# Nanobody edits at the surface of a Bacteroidota response regulator

Target, a Bacteroidota response regulator (possibly one domain of it): MKKIAVLDDDLVVLEILEVALGNLYEVKLFDHPNKLISYLDNELPDLIVMDYLLHEKNGDLISKQIKENPVTNHIPIIMFSASILKPEIIENSKCDAYIAKPFDLAELENTIAHHLQNHS

Starting nanobody: EVQLVESGGGLVQAGGSLRLSCAASGFTFPIYAMTWYRQAPGKEREWVAAIFSDGSIYYADSVKGRFTISRDNSKNTVYLQMNSLKPEDTAVYYCNVVEQPSPNTYVFYWGQGTQVTVSS

This is the structural model for those sequences.
């Protein structure tokens, strides 16, 4: 069973995503960037879902650390945001996919499945 | 399967010109944006030029007036015409393509890069 790490500081969002994805995947939840980074020192998920606002509040450092580490740089990152994709986000992005709200859970599920297939 | 093939790199003297190409294939959804990035040895990857599906074009300040991005939609190919090259333009140049499977979803693809070396 593929393992999905989810980073969001909104605990309600984490619970919703655990329920929505938990039937297909082993879901690991993180409410703080430091917990995710510590987890990555010991275990490797198959994919990371990350709140873009939380990433931006951390100076774009979370995805940079992941992508610069040869051990973790292969892990796909999906970012999830209220903002539609803009030129500056493309400039600053370290992610493989970006999903703007509003969206339904089927879009997230399809995007996850797509990136897990491409990393086999 | 999605493929991005960069070409046109090489060795050129300062003041010279090169034209990079990135041929994109295997996409099933509309292409939202095509972007050139570059990474010099020991430095972070930086954005260079972008062209969006609405025709909008953006350049990094360091290349404005010297580089021109263009696109051939019939071939799904983006070009970077690089004039008045300087030694500081020496880098691996990467093509990035943003596919838009739905109005709220953006998927990023990266090429393997093409080396540009500018000798003084």
């Amino acid at each position: 069973m593929k393992k999905i790490a989810v980073l969001d500081d909104d605990l309600v969002v984490l619970e919703i995503l655990e329920v929505a994805l938990g039937n297909l995947y082993e879901v690991k939840l993180f409410d703080h960037p430091n917990k995710l980074i510590s987890y990555l020192d010991n275990e490797l998920p198959d994919l990371i879902v990350m709140d873009y606002l939380l990433h931006e509040k951390n100076g774009d450092l979370i995805s940079k650390q992941i992508k610069e580490n040869p051990v973790t740089n292969h892990i796909p990152i999906i970012m999830f945001s209220a903002s539609i994709l803009k030129p500056e986000i493309i400039e600053n992005s370290k992610c493989d996919a970006y999903i703007a709200k509003p969206f339904d859970l089927a879009e997230l599920e399809n995007t996850i499945a797509h990136h897990l297939q491409n990393h086999s | 399967e999605v493929q991005l093939v960069e070409s046109g790199g090489g060795l050129v003297q300062a003041g010279g010109s090169l034209r990079l190409s990135c041929a994109a294939s295997g996409f099933t959804f509309p292409i939202y944006a095509m972007t050139w990035y570059r990474q010099a040895p020991g430095k972070e990857r930086e954005w260079v030029a972008a062209i969006f599906s609405d025709g909008s074009i953006y350049y990094a300040d360091s290349v404005k007036g010297r580089f021109t991005i263009s696109r051939d939609n019939s071939k799904n190919t983006v070009y970077l015409q690089m004039n008045s090259l300087k030694p500081e333009d020496t880098a691996v140049y990467y093509c990035n393509v943003v596919e838009q499977p739905s109005p709220n979803t953006y998927v990023f693809y990266w090429g393997q890069g093409t080396q540009v070396t500018v000798s003084s």

The site comprises the target's A97–A100 strand, the loops carrying L85, D96 and P102, and helical residues including P87, I90, E91, E107 and H115. The binder's CDR3 runs along the strand, while its CDR1, CDR2 and framework cover the patch from target L85 to E91. Numbering is sequential along each chain, not an antibody scheme.

Every structure and binding outcome here is a computed prediction, not a measurement. Each trial edits the binder and is compared with the reference, the best design so far.

## CDR1 and the tip of CDR3

Trial 1 makes A33L+S102T. In CDR1, A33 grazes target I90; in CDR3, S102 hydrogen-bonds to target E107. The variant is predicted to bind worse. It yields no reliable model of the complex, so contacts cannot explain the loss.

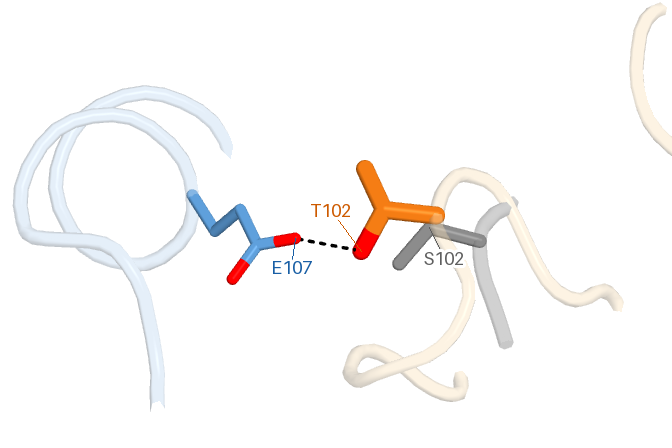
S102T beside target E107, with the old side chain gray, the new one orange and target residues blue. Dashes in these pictures mark polar contacts in a single prediction; the text goes by what most predictions agree on, which may be fewer bonds.

Trial 2 makes A33L+S102T+N104R. N104 pairs its backbone with target A100 and hydrogen-bonds to the backbone of target P102. Predicted binding is about unchanged, and the reference stays. R104 keeps those bonds and adds a salt bridge to target E107, T102 packs against that glutamate, and L33 meets target P87. Only the arginine distinguishes this variant from trial 1, so it appears to offset the other edits.

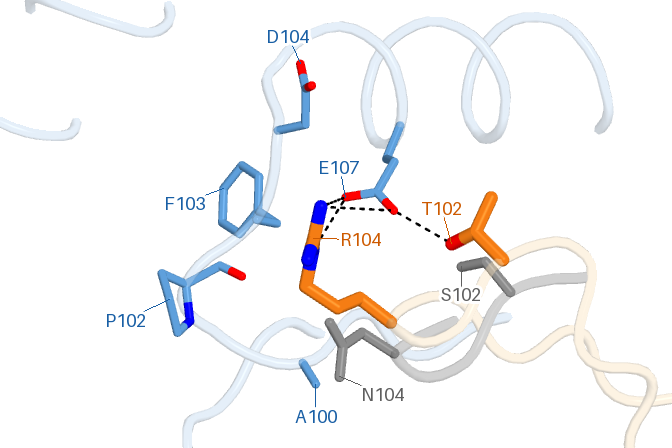
N104R+S102T with target A100, P102, F103, D104 and E107.

Trial 3 tests A33L alone, enlarging the residue that brushes target I90. The edit is predicted to diminish binding, and no dependable pose emerges. Leucine may be hard to accommodate among the starting side chains.

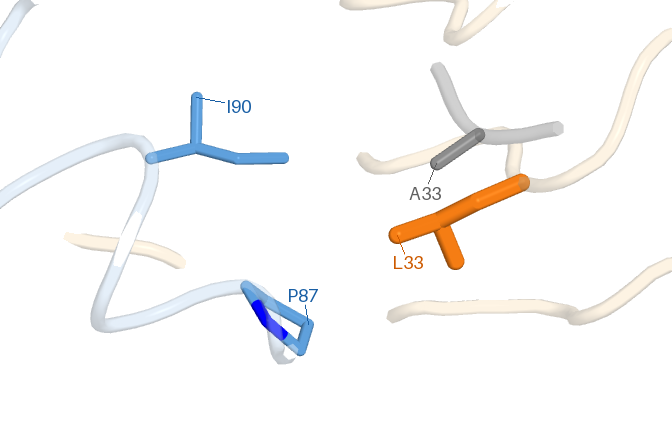
A33L near target P87 and I90.

Trial 4 makes N104R+T105V. N104 lies against target A100, while T105 only skims target Y98, I99, E107 and T111. The pair is predicted to stabilize the complex and becomes the reference. R104 reaches target F103 and forms a salt bridge with E107; V105 packs against target I99 and E107. Arginine's long, positive side chain plausibly suits the glutamate, and swapping a hydroxyl for a methyl suits the isoleucine, though their shares cannot be separated.

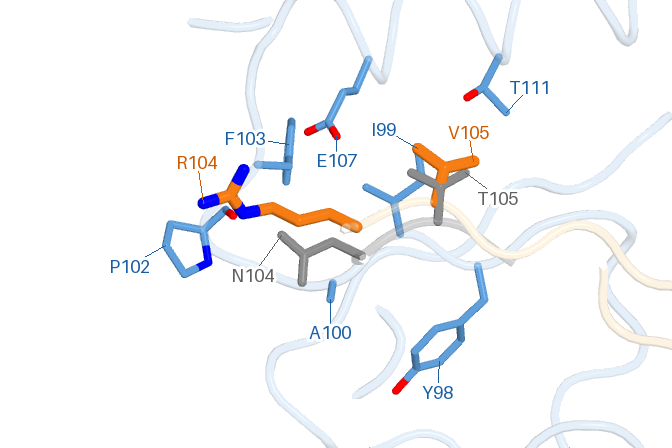
N104R+T105V with target Y98, I99, A100, P102, F103, E107 and T111.

## The CDR3 strand and its neighbors

Trial 5 makes F52Y+S102T+F108P. In CDR2, F52 lightly touches target L85 and P87. S102 bonds to target E107, and F108 rests on target L85, I90, C95 and Y98 while pairing its backbone with D96. The variant is predicted to bind far worse, with no trustworthy pose. Proline lacks a backbone NH, but the loss cannot be assigned to any one edit.

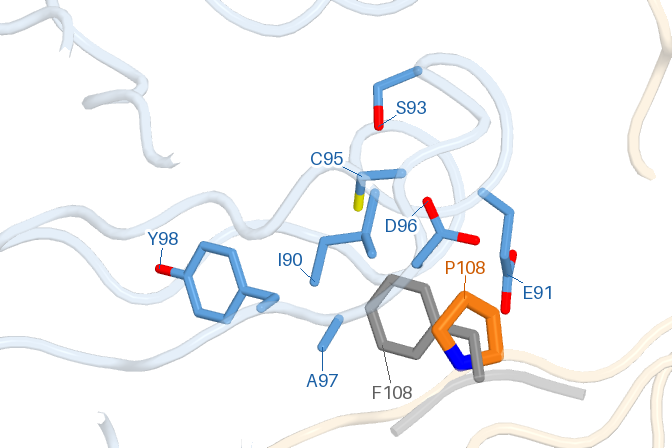
F108P with target I90, E91, S93 and C95–Y98.

Trial 6 makes V107I, lengthening a side chain that lies against target H115. Predicted binding hardly moves, so the reference is kept. I107 contacts target H114 instead, apparently trading one histidine for a similar neighbor.

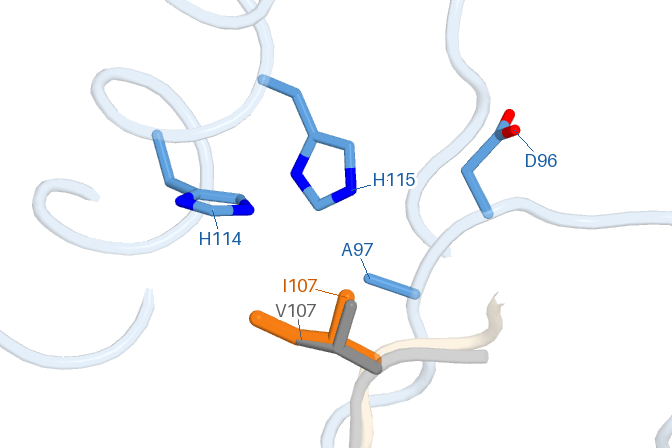
V107I with target D96, A97, H114 and H115.

Trial 7 makes V98Y+P103L. V98 has slight contact with target L85 and I90, and P103 with target E107. Together the edits are predicted to destabilize the complex greatly. No credible pose is available, but tyrosine could crowd the interface, and losing proline could loosen the CDR3 turn.

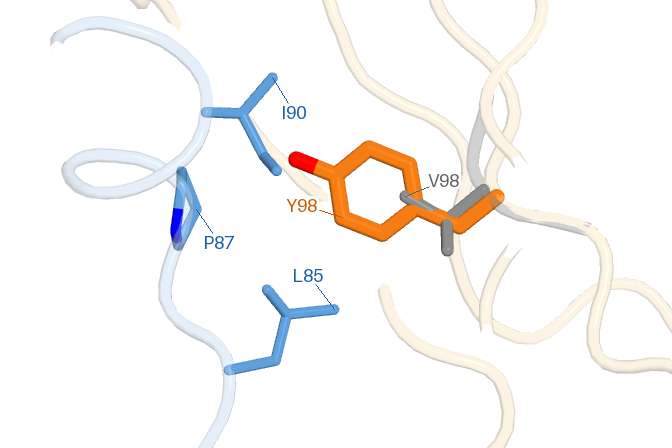
V98Y near target L85, P87 and I90.

Trial 8 makes Y32F+V98P+Y106W. Y32 leans on target L85 and V98 grazes L85 and I90. Y106 packs against target L85 and Y98 and pairs its backbone with the latter. The variant is predicted to bind much worse and cannot be placed reliably. A lost hydroxyl, a constrained backbone or a larger ring could each contribute.

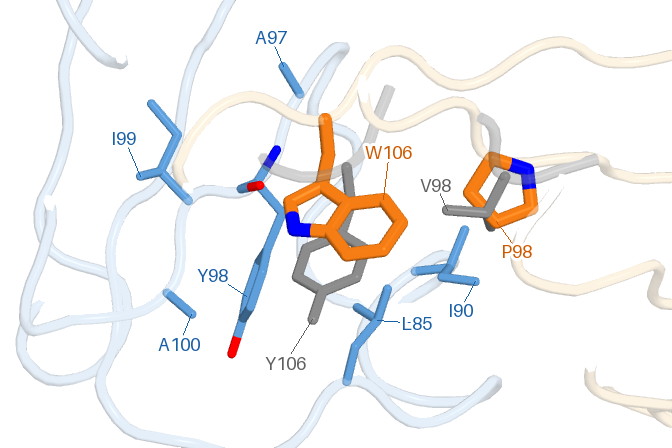
Y106W+V98P laid onto the reference pose, with target L85, I90 and A97–A100.

Trial 9 makes S102R+P103R+V107A. S102 bonds to target E107, P103 brushes it, and V107 sits against target H115. These edits are predicted to diminish binding sharply, leaving no convincing pose. Adding positive charge near a glutamate is apparently not enough, although the altered turn and shortened residue 107 confound that reading.

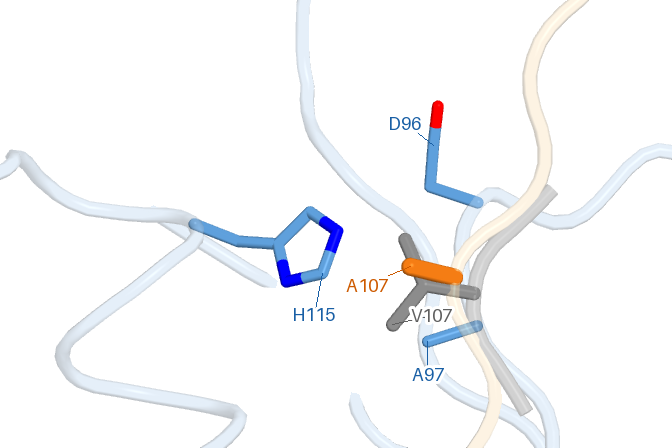
V107A laid onto the reference pose, with target D96, A97 and H115.

Trial 10 makes S102T+R104Y+V107I. S102 and R104 both engage target E107, and V107 contacts target H115. The combination is predicted to bind worse. T102 and I107 keep their partners, and Y104 still pairs with target A100, but the salt bridge to E107 and the bond to target P102's backbone disappear. Binder R45 also loses its salt bridge to target E91. The weakened polar network is a likely cause.

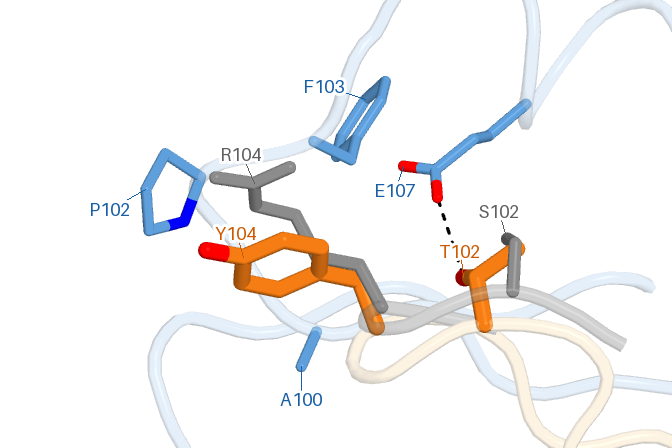
R104Y+S102T with target A100, P102, F103 and E107.

## The patch around target L85 and P87

Trial 11 makes A33L+S102T+F108P. A33 now has no consistent contact, S102 bonds to target E107, and F108 covers target L85, I90, C95 and Y98 while pairing with D96. The set is predicted to boost binding and becomes the reference. L33 packs against target P87, T102 adds packing to its E107 bond, and binder Y32 gains a bond to target L85's backbone. P108 gives up the backbone pairing but rests on target D96 and Y98. All three edits appeared in earlier losses, so their value seems to depend on their surroundings.

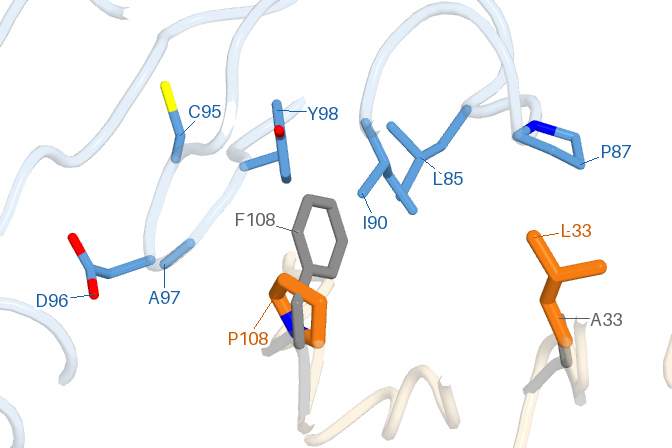
F108P+A33L with target L85, P87, I90 and C95–Y98.

Trial 12 makes F52Y, adding a hydroxyl to a ring that skims target L85 and P87. The variant is predicted to bind better and is the new reference. Y52 hydrogen-bonds to target L85's backbone in place of Y32, and binder V98 settles against L85. The hydroxyl probably helps seat this loop. This design differs from trial 5's only by A33L, so leucine is favorable in this setting.

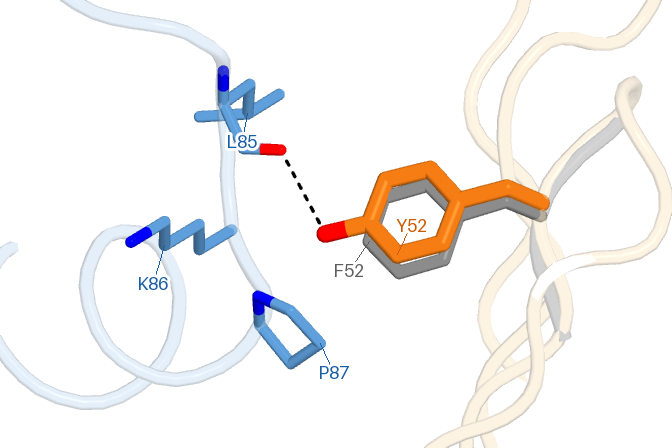
F52Y beside target L85, K86 and P87.

Trial 13 makes Y52H+Y106G. Y52 bonds to target L85's backbone, while Y106 packs against target L85 and Y98 and pairs with the strand. The pair is predicted to destabilize the complex severely, and no reliable pose remains. Histidine may be too short for the bond, and glycine removes the ring while loosening the backbone.

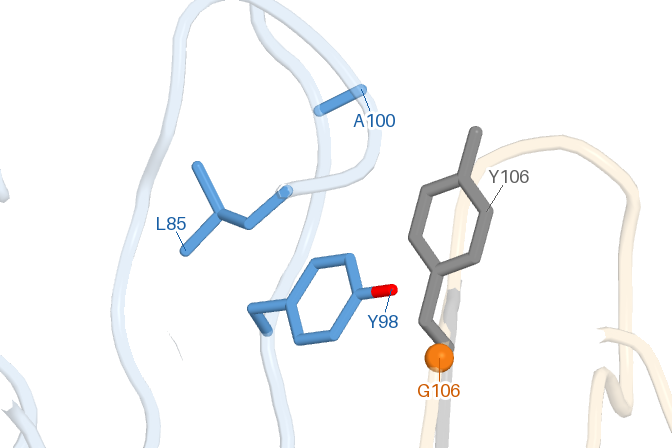
Y106G with target L85, Y98 and A100.

Trial 14 makes Y52F+V105T, restoring two starting residues. Y52 bonds to target L85, and V105 packs against target I99 and E107. The variant is predicted to bind far worse. F52 and T105 make only glancing contacts, and R104 stops packing against target E107, although Y32 regains its bond to L85. Trial 12 implicates the missing hydroxyl; poorer nonpolar packing at 105 may add to the loss.

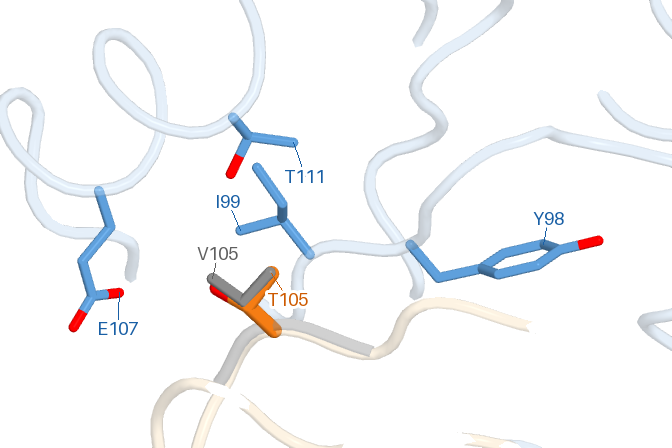
V105T with target Y98, I99, E107 and T111.

## The CDR3 stem and the interface margins

Trial 15 makes Y106N+V107T. Y106 lies against target L85 and Y98, and V107 now only brushes target D96, A97 and H115. These edits are predicted to diminish binding greatly. Without a dependable pose the cause is uncertain, but small polar residues would poorly replace the ring's nonpolar surface.

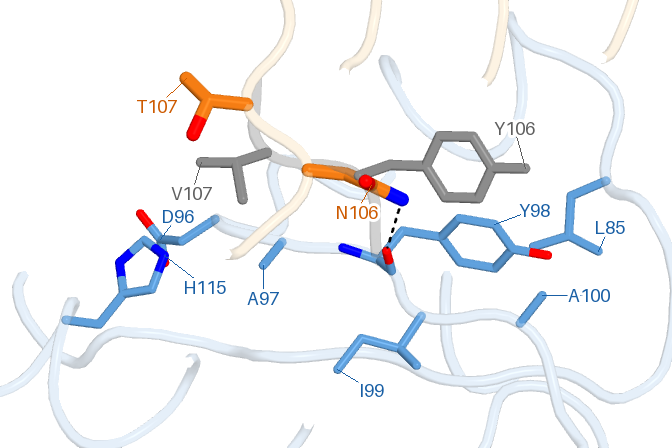
Y106N+V107T with target L85, D96–A100 and H115.

Trial 16 makes N96D at the base of CDR3, where N96 grazes target I90. This edit is predicted to destabilize the complex substantially. The aspartate still grazes I90, and binder R45 regains its salt bridge to target E91, but L33 loses target P87, V98 loses target L85, and W47 loses a backbone hydrogen bond with target E91. A negative charge beside this nonpolar patch may unsettle the packing.

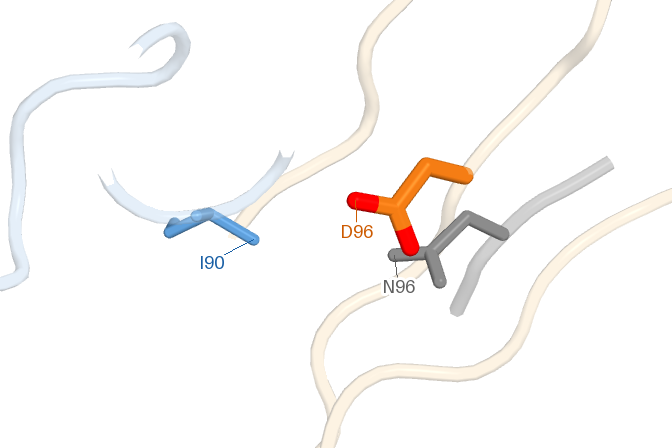
N96D beside target I90.

Trial 17 makes Y58D+V107I. In CDR2, Y58 has no lasting target contact, and V107 skims target D96, A97 and H115. The variant is predicted to bind better and becomes the reference. I107 packs against target H115, while D58 stays clear of the target. Y32 packs against target L85 and takes over the backbone bond from Y52. Since V107I was neutral in trial 6 and D58 has no steady partner, the contacts explain the gain only partly.

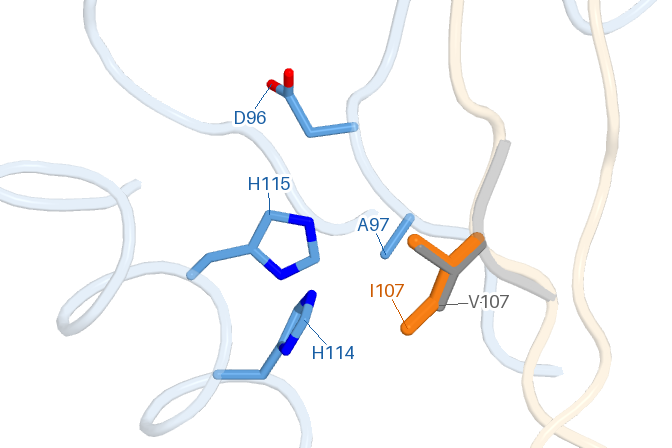
V107I with target D96, A97, H114 and H115.

Trial 18 makes L33E+R104N+P108L. L33 rests on target P87, and P108 on target D96 and Y98. R104 bonds to the backbones of target A100 and P102 and packs against A100 and E107. The result is predicted to bind much worse. L108 restores backbone pairing with target D96, and N104 hydrogen-bonds to E107 but loses the packing. E33 leaves P87, as does binder T35, and Y32 releases target L85. Lost packing probably outweighs the new bonds.

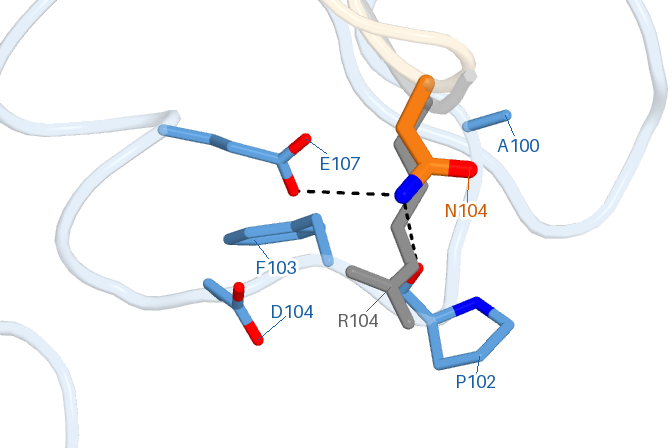
R104N with target A100, P102, F103, D104 and E107.

## What the target wants from a binder

The best design comes from trial 17 and is predicted to bind far better than the start. It carries A33L+F52Y+Y58D+S102T+N104R+T105V+V107I+F108P.

Final nanobody: EVQLVESGGGLVQAGGSLRLSCAASGFTFPIYLMTWYRQAPGKEREWVAAIYSDGSIDYADSVKGRFTISRDNSKNTVYLQMNSLKPEDTAVYYCNVVEQPTPRVYIPYWGQGTQVTVSS

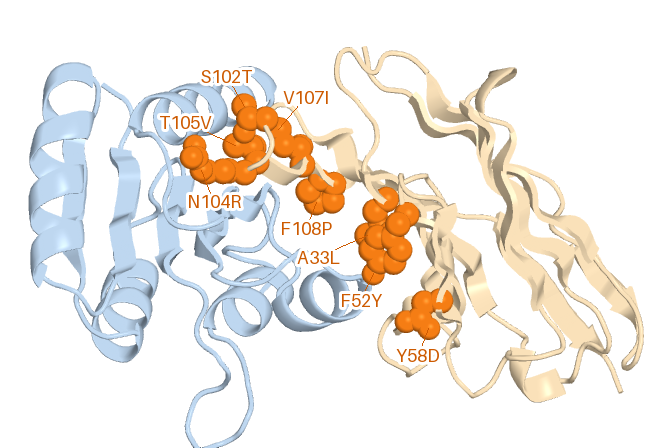
The final complex, with the target pale blue, the binder pale orange and side chains that differ from the start as orange spheres.

The predictions favor a CDR3 that pairs with the target's strand, joining binder 104 to target A100 and binder 106 to target Y98. Around target E107, they favor long, positive R104, nonpolar V105 and a small hydroxyl-bearing residue at 102. The arginine's salt bridge is absent from the final model, so its packing may matter as much as its charge.

The target's L85, P87 and I90 patch suits nonpolar and aromatic cover, supplied by binder Y32, L33, Y37, W47, V98, Y106 and W110. A tyrosine at 32 or 52 can bond to target L85's backbone, and binder I107 contacts target H115. L33 and P108 are favored only in particular combinations.

The predictions argue against aspartate at binder 96. Glutamate at 33 and replacements of V98, P103, R104 or Y106 also accompany predicted losses, though only alongside other edits, so those warnings are less certain.